Engineer: The target is an adaptor protein ClpS core domain-containing protein from Emiliania huxleyi.

Target sequence: KFKLLLFNDTMNKREYVARILQQSVPGLTAADAYLIMQKAHKSGMAVVGVFELAEAYCDLLKAGGLIASVTEDE

Starting antibody Fv, numbered sequentially along each chain: VH: QVQLQESGPGLVKPSQTLSLTCTVSAYSSSSLSNWNWIRQHPGKGLEWIGYILGSGKAKYNPSLKSRVTISRDTSKNQFSLKLSSVTAADTAVYYCARMGPGLLLGSWGQGTTLTVSS VL: DIQMTQSPSSLSASVGDRVTITCRASQNINAFLAWYQQKPGKVPKPLIYSASRLHSGVPSRFSGSGSGTDFTLTISSLQPEDVATYFCHQTESLPITFGAGTKLELK

Backbone model:
Amino acid sequence: KFKLLLFNDTMNKREYVARILQQSVPGLTAADAYLIMQKAHKSGMAVVGVFELAEAYCDLLKAGGLIASVTEDE
Amino acid sequence: QVQLQESGPGLVKPSQTLSLTCTVSAYSSSSLSNWNWIRQHPGKGLEWIGYILGSGKAKYNPSLKSRVTISRDTSKNQFSLKLSSVTAADTAVYYCARMGPGLLLGSWGQGTTLTVSS
Amino acid sequence: DIQMTQSPSSLSASVGDRVTITCRASQNINAFLAWYQQKPGKVPKPLIYSASRLHSGVPSRFSGSGSGTDFTLTISSLQPEDVATYFCHQTESLPITFGAGTKLELK
Repeated sequence: KFKLLLFNDTMNKREYVARILQQSVPGLTAADAYLIMQKAHKSGMAVVGVFELAEAYCDLLKAGGLIASVTEDE
Repeated sequence: QVQLQESGPGLVKPSQTLSLTCTVSAYSSSSLSNWNWIRQHPGKGLEWIGYILGSGKAKYNPSLKSRVTISRDTSKNQFSLKLSSVTAADTAVYYCARMGPGLLLGSWGQGTTLTVSS
Repeated sequence: DIQMTQSPSSLSASVGDRVTITCRASQNINAFLAWYQQKPGKVPKPLIYSASRLHSGVPSRFSGSGSGTDFTLTISSLQPEDVATYFCHQTESLPITFGAGTKLELK
């Protein structure tokens, strides 16, 4: 499994970032997505979650204009 | 909107290698998309063959083991499937498909029928 | 591999009926489930993603529910054009796996 990471984003509105997160990743509530976005803003980076298919989600987030990456987490 | 078109031989003899190509048309961010091959056996359900990630890294169904290779030609907006050592069990309709939000297979090609027969 | 078991395998219903189709995962897949519709001779068409979210252009009579291992696709009032085979799939784990399908017919 891999950690899906979201980085601070100065190009997109906060509401947009939260919406893309919620739409892209199953199981995220609107509140979860907003908190993840806030943490990325405040701390520079946030863990979205740990998924076997995190790389596929990372591609979706990037296609939506977000700054994302993955790192291994076993 | 993204459009996908499969092309391939239609008929292949046992033990040969199947080669299929999916051509992606209309504007898209194909380098950031996840492209899938799926097949449907006669009168049966769907089987995921594998995908190629935006990074170029491919993942395959273990049931097909080392018989399958998925690759991408970015200069031609194409991705391909090679399936070696085919048998009658590989007879199916083969689809290419793009993953979207929630990893939904949101866009499908029309499918190409492959028959493996002597 | 995560097995997806659909029930019933086939179903007959009348126009206007409420139709329920289920999909059960062999292990927890959270909400990583989608539903597809396939009419005879046609390609699969996406209906629902993330277990309960309606794909663009899908009529509101379709809905999905569930999480974990038990999932339901509901058609609130069956229409003649809903005659099809319905598939679920999971994307929690590789390999991606599909249910065997539920064939829906008119009485």

All structures and effects here are computed, not measured by experiment.

The first mutant combines heavy Gly100Ile in CDR-H3 with light Leu94Lys in CDR-L3. The glycine grazes target Leu60, while the leucine rests on target Leu53 and hydrogen-bonds through its backbone to target Glu52. Should I expect a boost in binding?

Analyst: No, expect a decline, so the start remains the working design. Both positions keep their contacts, but heavy Asn34 loses a hydrogen bond to the backbone of target Ala56. Lysine may suit a hydrophobic neighbour less well, or isoleucine may crowd its loop.

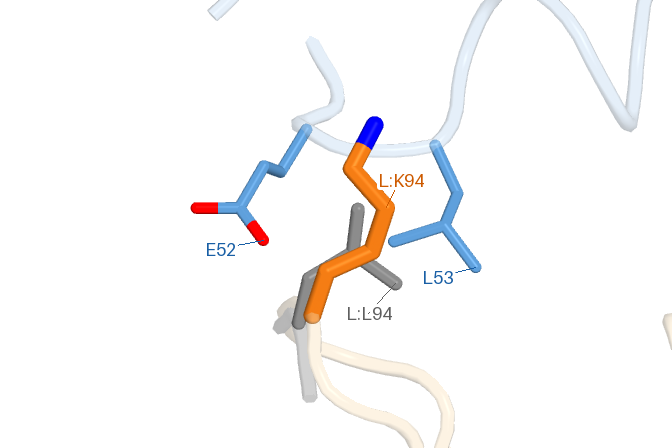
Light Leu94Lys beside target Glu52 and Leu53, with the old side chain gray, the new one orange and target residues blue. In every panel, a dashed line is a polar contact in that particular model; the description keeps to bonds found in a majority of the models.

Engineer: Heavy Gly54, in CDR-H2, makes a backbone hydrogen bond to target Asp59. Does Gly54Ser favour binding or disfavour it?

Analyst: It is predicted to favour it, and this becomes the working design. Serine keeps the backbone bond and adds one from its hydroxyl to the same aspartate, while heavy Lys59 gains a salt bridge with target Glu55. A small donor beside a carboxylate plausibly explains the gain.

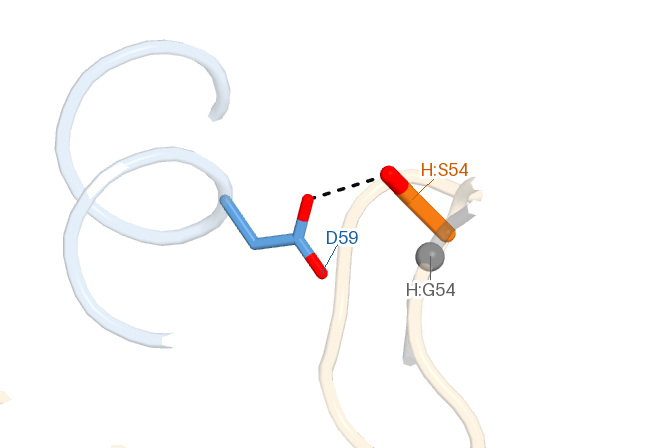
Heavy Gly54Ser beside target Asp59.

Engineer: Suppose heavy Lys59Tyr replaced that CDR-H2 lysine, now paired with target Glu55. What would happen to binding?

Analyst: Probably little change at all, so the working design stands. Tyrosine hydrogen-bonds to target Glu55 and lies against it, apparently a fair trade for the salt bridge.

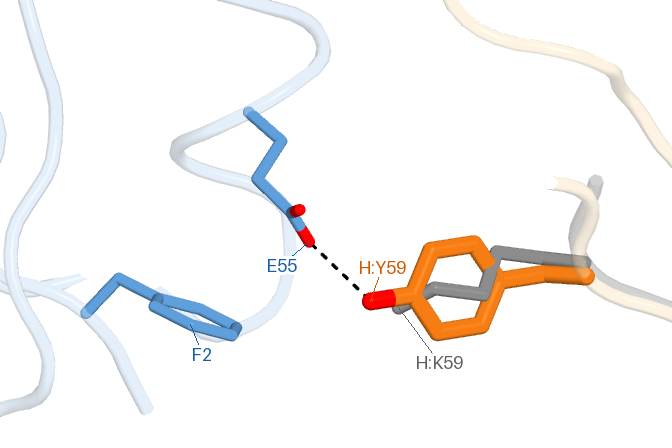
Heavy Lys59Tyr with target Phe2 and Glu55.

Engineer: Next come heavy Ser33Asn and Tyr51Ser with light Tyr49Ser and Arg53Met. Heavy Ser33 brushes target Asp59, heavy Tyr51 sits against target Ala56, and framework light Tyr49 skims target Gln23. Light Arg53, in CDR-L2, lies along target Gln22 and hydrogen-bonds to its backbone. Which direction does binding move?

Analyst: Sharply downward in the prediction, and none is kept. The asparagine stays marginal, neither serine holds onto the target, and methionine only grazes target Gln22. Light Ser93 also loses a hydrogen bond to target Glu52. Stripping out aromatic bulk and polar bonds together probably costs the fit.

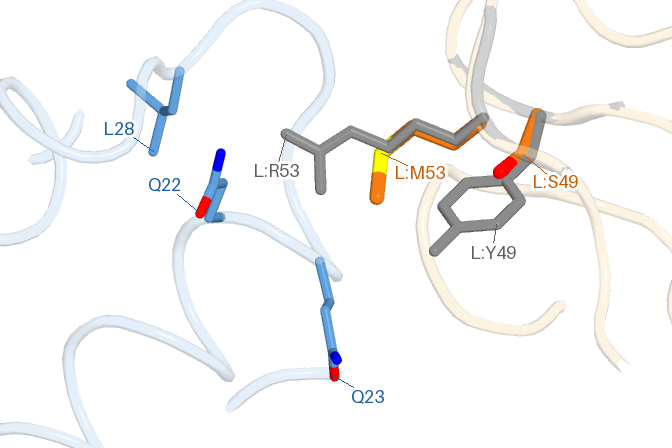
Light Arg53Met and Tyr49Ser near target Gln22, Gln23 and Leu28.

Engineer: Heavy Gly102, in CDR-H3, hydrogen-bonds backbone to backbone with target Ser24. State how Gly102Ala alters the interaction.

Analyst: The modelled interaction is diminished, so glycine stays. Alanine keeps that bond, adds a backbone bond to target Gln23 and touches target Pro26, so the contacts don't explain the loss. Perhaps this close approach needs glycine's backbone freedom.

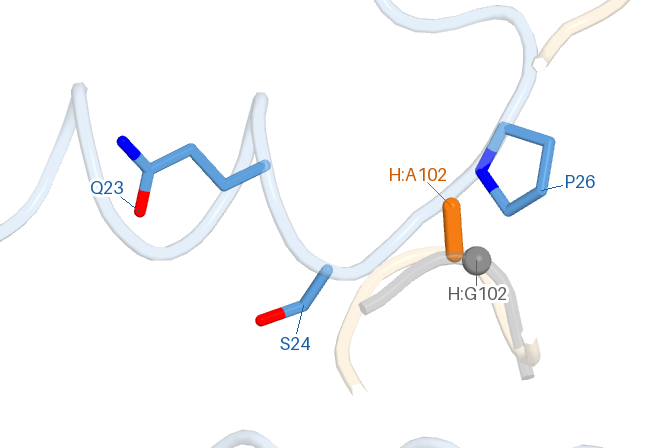
Heavy Gly102Ala beside target Gln23, Ser24 and Pro26.

Engineer: Heavy Leu103, in CDR-H3, nestles among target Leu53, Ala56, Tyr57 and Leu60, and light Ser50, in CDR-L2, meets target Pro26. Should I expect heavy Leu103Ile with light Ser50Ala to boost binding?

Analyst: No, a decline is likely, and both are dropped. Alanine still meets the proline, but isoleucine holds only target Leu53 and Tyr57. Branching nearer the backbone probably fills this hydrophobic patch less well, though the substitution isn't tested alone.

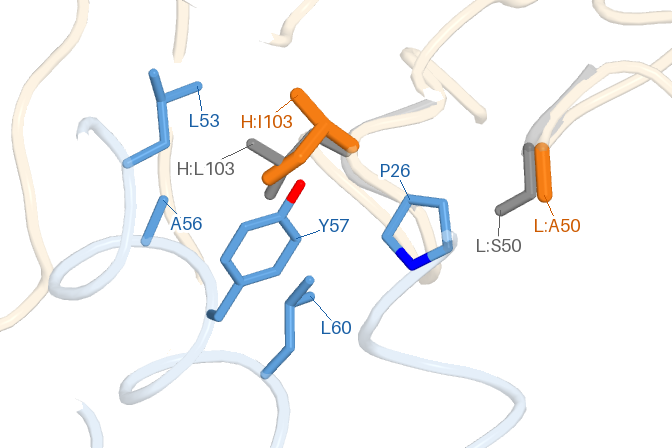
Heavy Leu103Ile and light Ser50Ala with target Pro26, Leu53, Ala56, Tyr57 and Leu60.

Engineer: Heavy Leu53, in CDR-H2, leans on target Glu55 and Ala56, while light Thr91, in CDR-L3, is just within reach of target Leu53 and Tyr57. Does heavy Leu53Tyr with light Thr91Asn favour binding or disfavour it?

Analyst: The prediction disfavours it, leaving the working design unchanged. Both new residues keep the same neighbours, but heavy Lys59 loses its salt bridge to target Glu55. The larger ring may fit awkwardly against the helix, although the asparagine could also contribute.

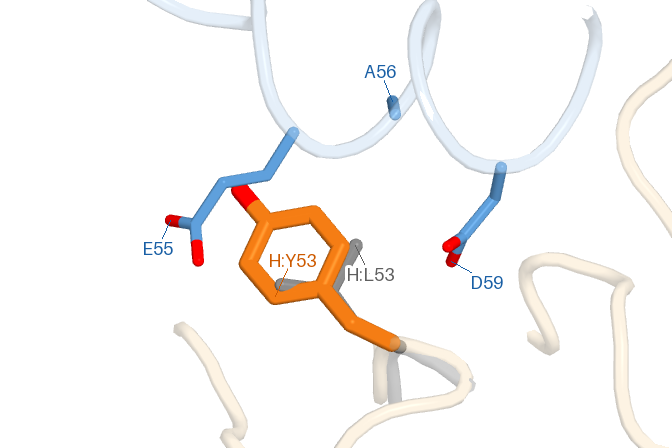
Heavy Leu53Tyr beside target Glu55, Ala56 and Asp59.

Engineer: Suppose heavy Ser54Thr and Leu103Ser were introduced, changing the serine bonded to target Asp59 and the leucine in the hydrophobic patch. What would happen?

Analyst: Binding would probably weaken a great deal, so neither is kept. Threonine preserves the bonds to target Asp59 and also presses against it. The new serine hydrogen-bonds to target Tyr57 but gives up all the leucine's packing, and light Ser93 loses its bond to target Glu52. The vacated patch is the likeliest cause.

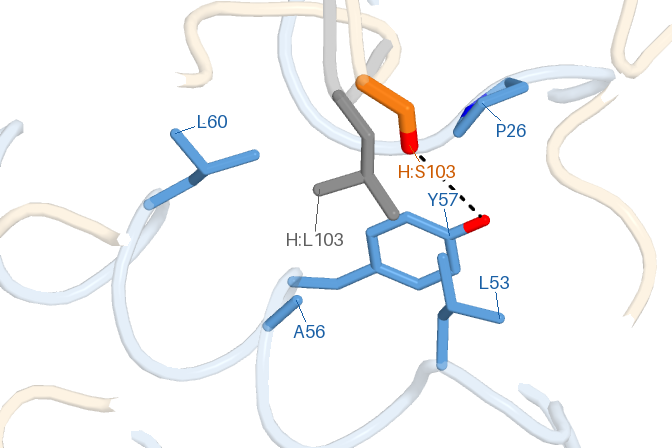
Heavy Leu103Ser with target Pro26, Leu53, Ala56, Tyr57 and Leu60.

Engineer: In CDR-H3, heavy Pro101 lightly contacts target Gln23, Ser24 and Leu60, next to heavy Gly102 and its backbone bond to target Ser24. Which direction does binding move with Pro101Ser and Gly102Ser?

Analyst: Downward, as modelled, and both are set aside. Heavy Ser101 remains peripheral, while heavy Ser102 adds bonds to the backbone of target Gln23 and touches target Pro26. As with alanine, extra contacts bring no benefit. Replacing both proline and glycine may unsettle the loop's shape.

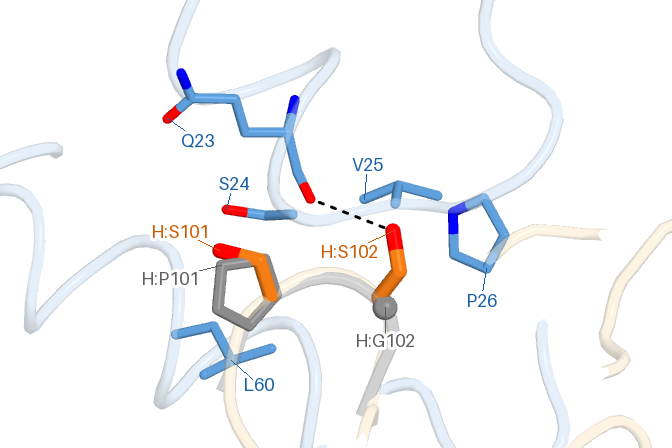
Heavy Gly102Ser and Pro101Ser near target Gln23, Ser24, Val25, Pro26 and Leu60.

Engineer: Now take heavy Ser29Val, Leu32Tyr and Lys59Tyr with light Phe32Glu. In CDR-H1, Ser29 stays clear of the target and Leu32 touches target Ala63. Heavy Lys59 pairs with target Glu55, and light Phe32, in CDR-L1, rests on target Pro26 and Phe51. State how these alter the interaction.

Analyst: The predicted interaction is enhanced, and all four enter the working design. Heavy Tyr32 spans target Asp59, Lys62 and Ala63, heavy Tyr59 again bonds to target Glu55, and the valine makes no contact. Light Glu32 keeps the old neighbours and hydrogen-bonds to target Tyr57. That bond and the wider helix coverage may outweigh the hydrogen bonds lost by light Arg53 and Ser93, but no substitution can be credited alone.

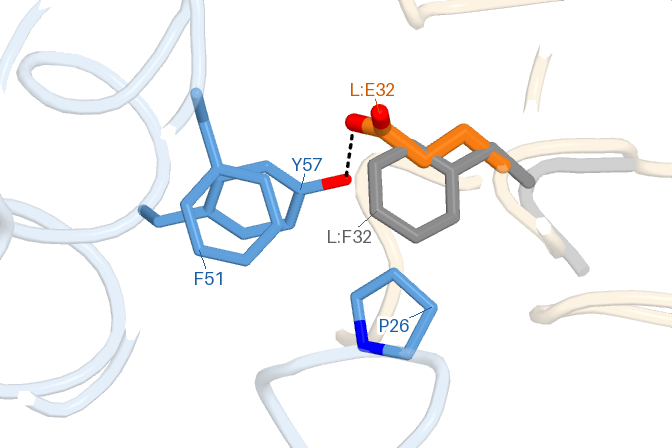
Light Phe32Glu beside target Pro26, Phe51 and Tyr57.

Engineer: Consider heavy Tyr32Ile and Leu103Gly with light Glu32Phe and Ser93Ala. The tyrosine and glutamate have the contacts just described, the leucine fills the hydrophobic patch, and the CDR-L3 serine skirts target Glu52 and Leu53. Should I expect a boost?

Analyst: No, expect a steep decline, so the working design holds. Isoleucine and alanine keep their predecessors' neighbours, but phenylalanine cannot make the side-chain bond to target Tyr57, and glycine hardly reaches target Tyr57 and Leu60. Emptying the patch again seems a major cost.

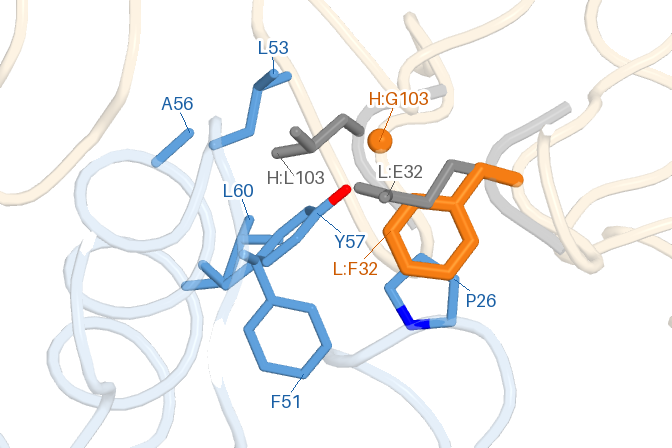
Light Glu32Phe and heavy Leu103Gly with target Pro26, Phe51, Leu53, Ala56, Tyr57 and Leu60.

Engineer: Heavy Ser30, in CDR-H1, has no lasting contact with the target. Does Ser30Ala favour binding or disfavour it?

Analyst: Neither, it seems from the prediction, and serine stays. Alanine makes no contact either, so the hydroxyl probably matters little.

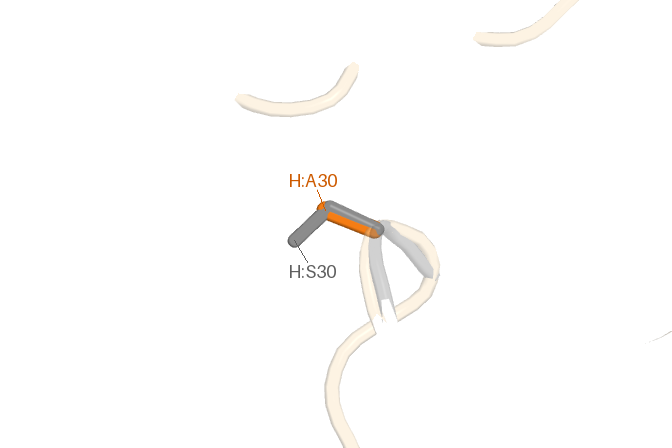
Heavy Ser30Ala, with no target residue close enough to draw.

Engineer: Suppose heavy Gly106Asp in CDR-H3 and light Leu33Phe in CDR-L1 were introduced. Neither old residue engages the target. What would happen to binding?

Analyst: It would likely improve, and both join the working design. Neither new residue engages the target, and heavy Asn34 and Tyr51 lose some packing, so the contacts don't account for it. An indirect effect on loop shape is possible.

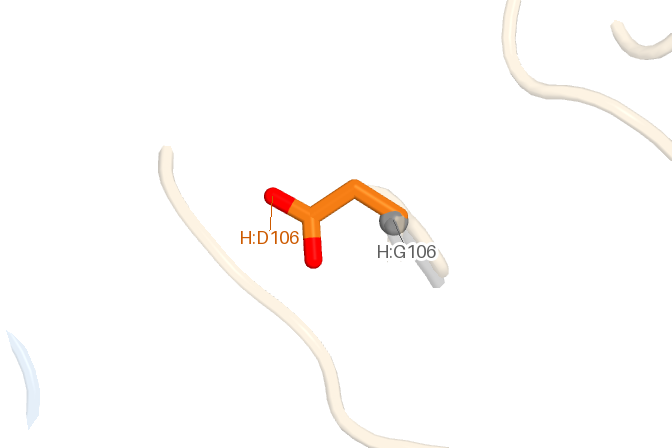
Heavy Gly106Asp, with no target residue near enough to show.

Engineer: Another mutant joins heavy Gly102Val with light Ala31Ser, Glu92Arg and Leu94Gln. The glycine bonds to target Ser24, and the CDR-L1 alanine grazes target Pro26 and Gly27. The CDR-L3 glutamate forms a salt bridge with target Lys1 but lies near target Glu52, and the leucine contacts target Glu52 and Leu53. Which direction does binding move?

Analyst: Far downward, by prediction, and none is carried forward. Glutamine keeps the leucine's contacts, serine loses touch, and arginine puts positive charge beside target Lys1. Valine retains the backbone bond and meets target Pro26, while heavy Leu103 slips off target Leu60 and light Ser50 and Arg53 lose their packing. Charge repulsion and a crowded CDR-H3 are both plausible causes.

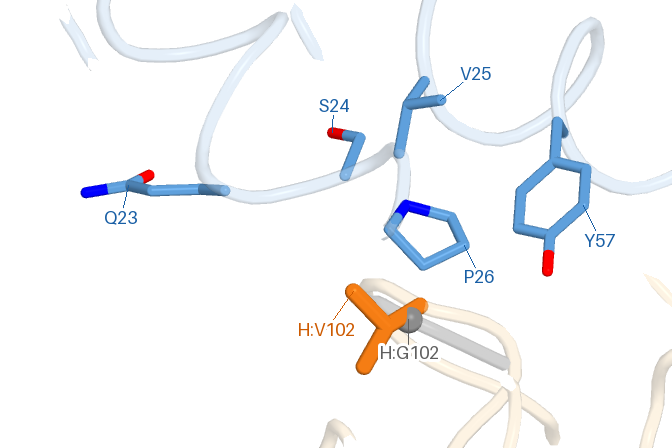
Heavy Gly102Val near target Gln23, Ser24, Val25, Pro26 and Tyr57.

Engineer: Heavy Leu53 still lies against target Glu55 and Ala56. State how Leu53Ile alters the interaction.

Analyst: The computed interaction is greatly diminished, so leucine stays. Isoleucine touches the same residues, and heavy Asn34 even regains its bond to the backbone of target Ala56, so the contacts offer no explanation. Together with the tyrosine mutant, this suggests the site needs leucine's particular shape.

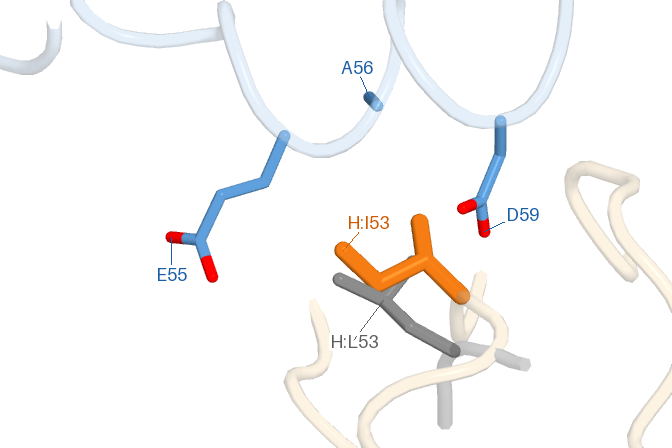
Heavy Leu53Ile beside target Glu55, Ala56 and Asp59.

Engineer: Heavy Tyr32 covers target Asp59, Lys62 and Ala63, and light Arg53 rests against target Gln22. Should I expect heavy Tyr32Phe with light Arg53Asp to boost binding?

Analyst: No, expect essentially no change, and the working design stands. Phenylalanine covers the same residues, while aspartate loses contact. Unless the effects cancel, neither the tyrosine's hydroxyl nor the arginine's contact contributes much.

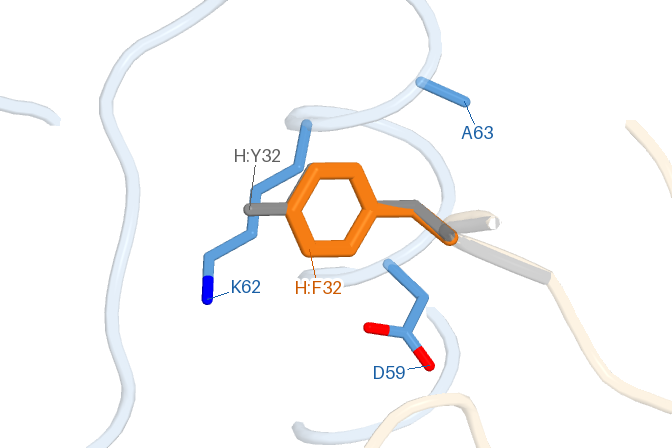
Heavy Tyr32Phe beside target Asp59, Lys62 and Ala63.

Engineer: Which design is best overall?

Analyst: The one carrying heavy Ser29Val, Leu32Tyr, Gly54Ser, Lys59Tyr and Gly106Asp with light Phe32Glu and Leu33Phe. It is predicted to bind far better than the start, with a confidently modelled interface.

Its sequence: VH: QVQLQESGPGLVKPSQTLSLTCTVSAYSVSSYSNWNWIRQHPGKGLEWIGYILSSGKAYYNPSLKSRVTISRDTSKNQFSLKLSSVTAADTAVYYCARMGPGLLLDSWGQGTTLTVSS VL: DIQMTQSPSSLSASVGDRVTITCRASQNINAEFAWYQQKPGKVPKPLIYSASRLHSGVPSRFSGSGSGTDFTLTISSLQPEDVATYFCHQTESLPITFGAGTKLELK

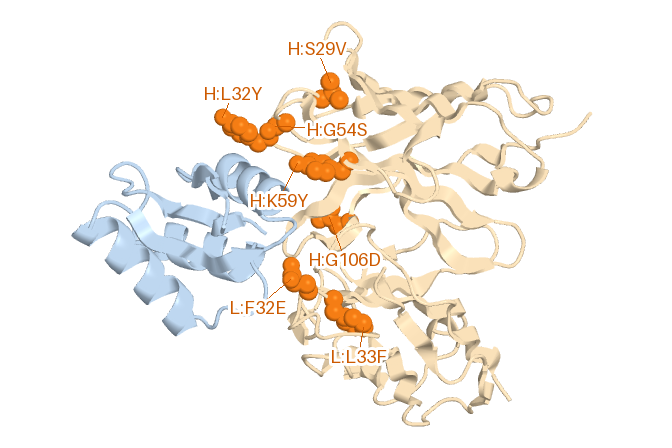
The whole final complex, with the target pale blue, the binder pale orange and side chains that differ from the start as orange spheres.

Engineer: What does this target want from a binder?

Analyst: The predictions favour leucine at heavy 103, filling the patch of target Leu53, Ala56, Tyr57 and Leu60, and leucine at heavy 53 against target Glu55 and Ala56. They favour glycine at heavy 102 beside target Ser24, and a small hydroxyl at heavy 54 for target Asp59. Lysine or tyrosine at heavy 59 serves target Glu55.

With evidence only from combined substitutions, they also favour an aromatic ring at heavy 32 over target Asp59, Lys62 and Ala63, glutamate at light 32 for target Tyr57, an acid at light 92 for target Lys1, and leucine at light 94 against target Leu53. Heavy Asp106 and light Phe33 appear to help as a pair, away from the interface.

They argue against shrinking heavy Leu103, swapping either key heavy leucine for isoleucine, adding a side chain at heavy 102, or facing target Lys1 with positive charge. Here, extra contacts alone do not reliably improve predicted binding.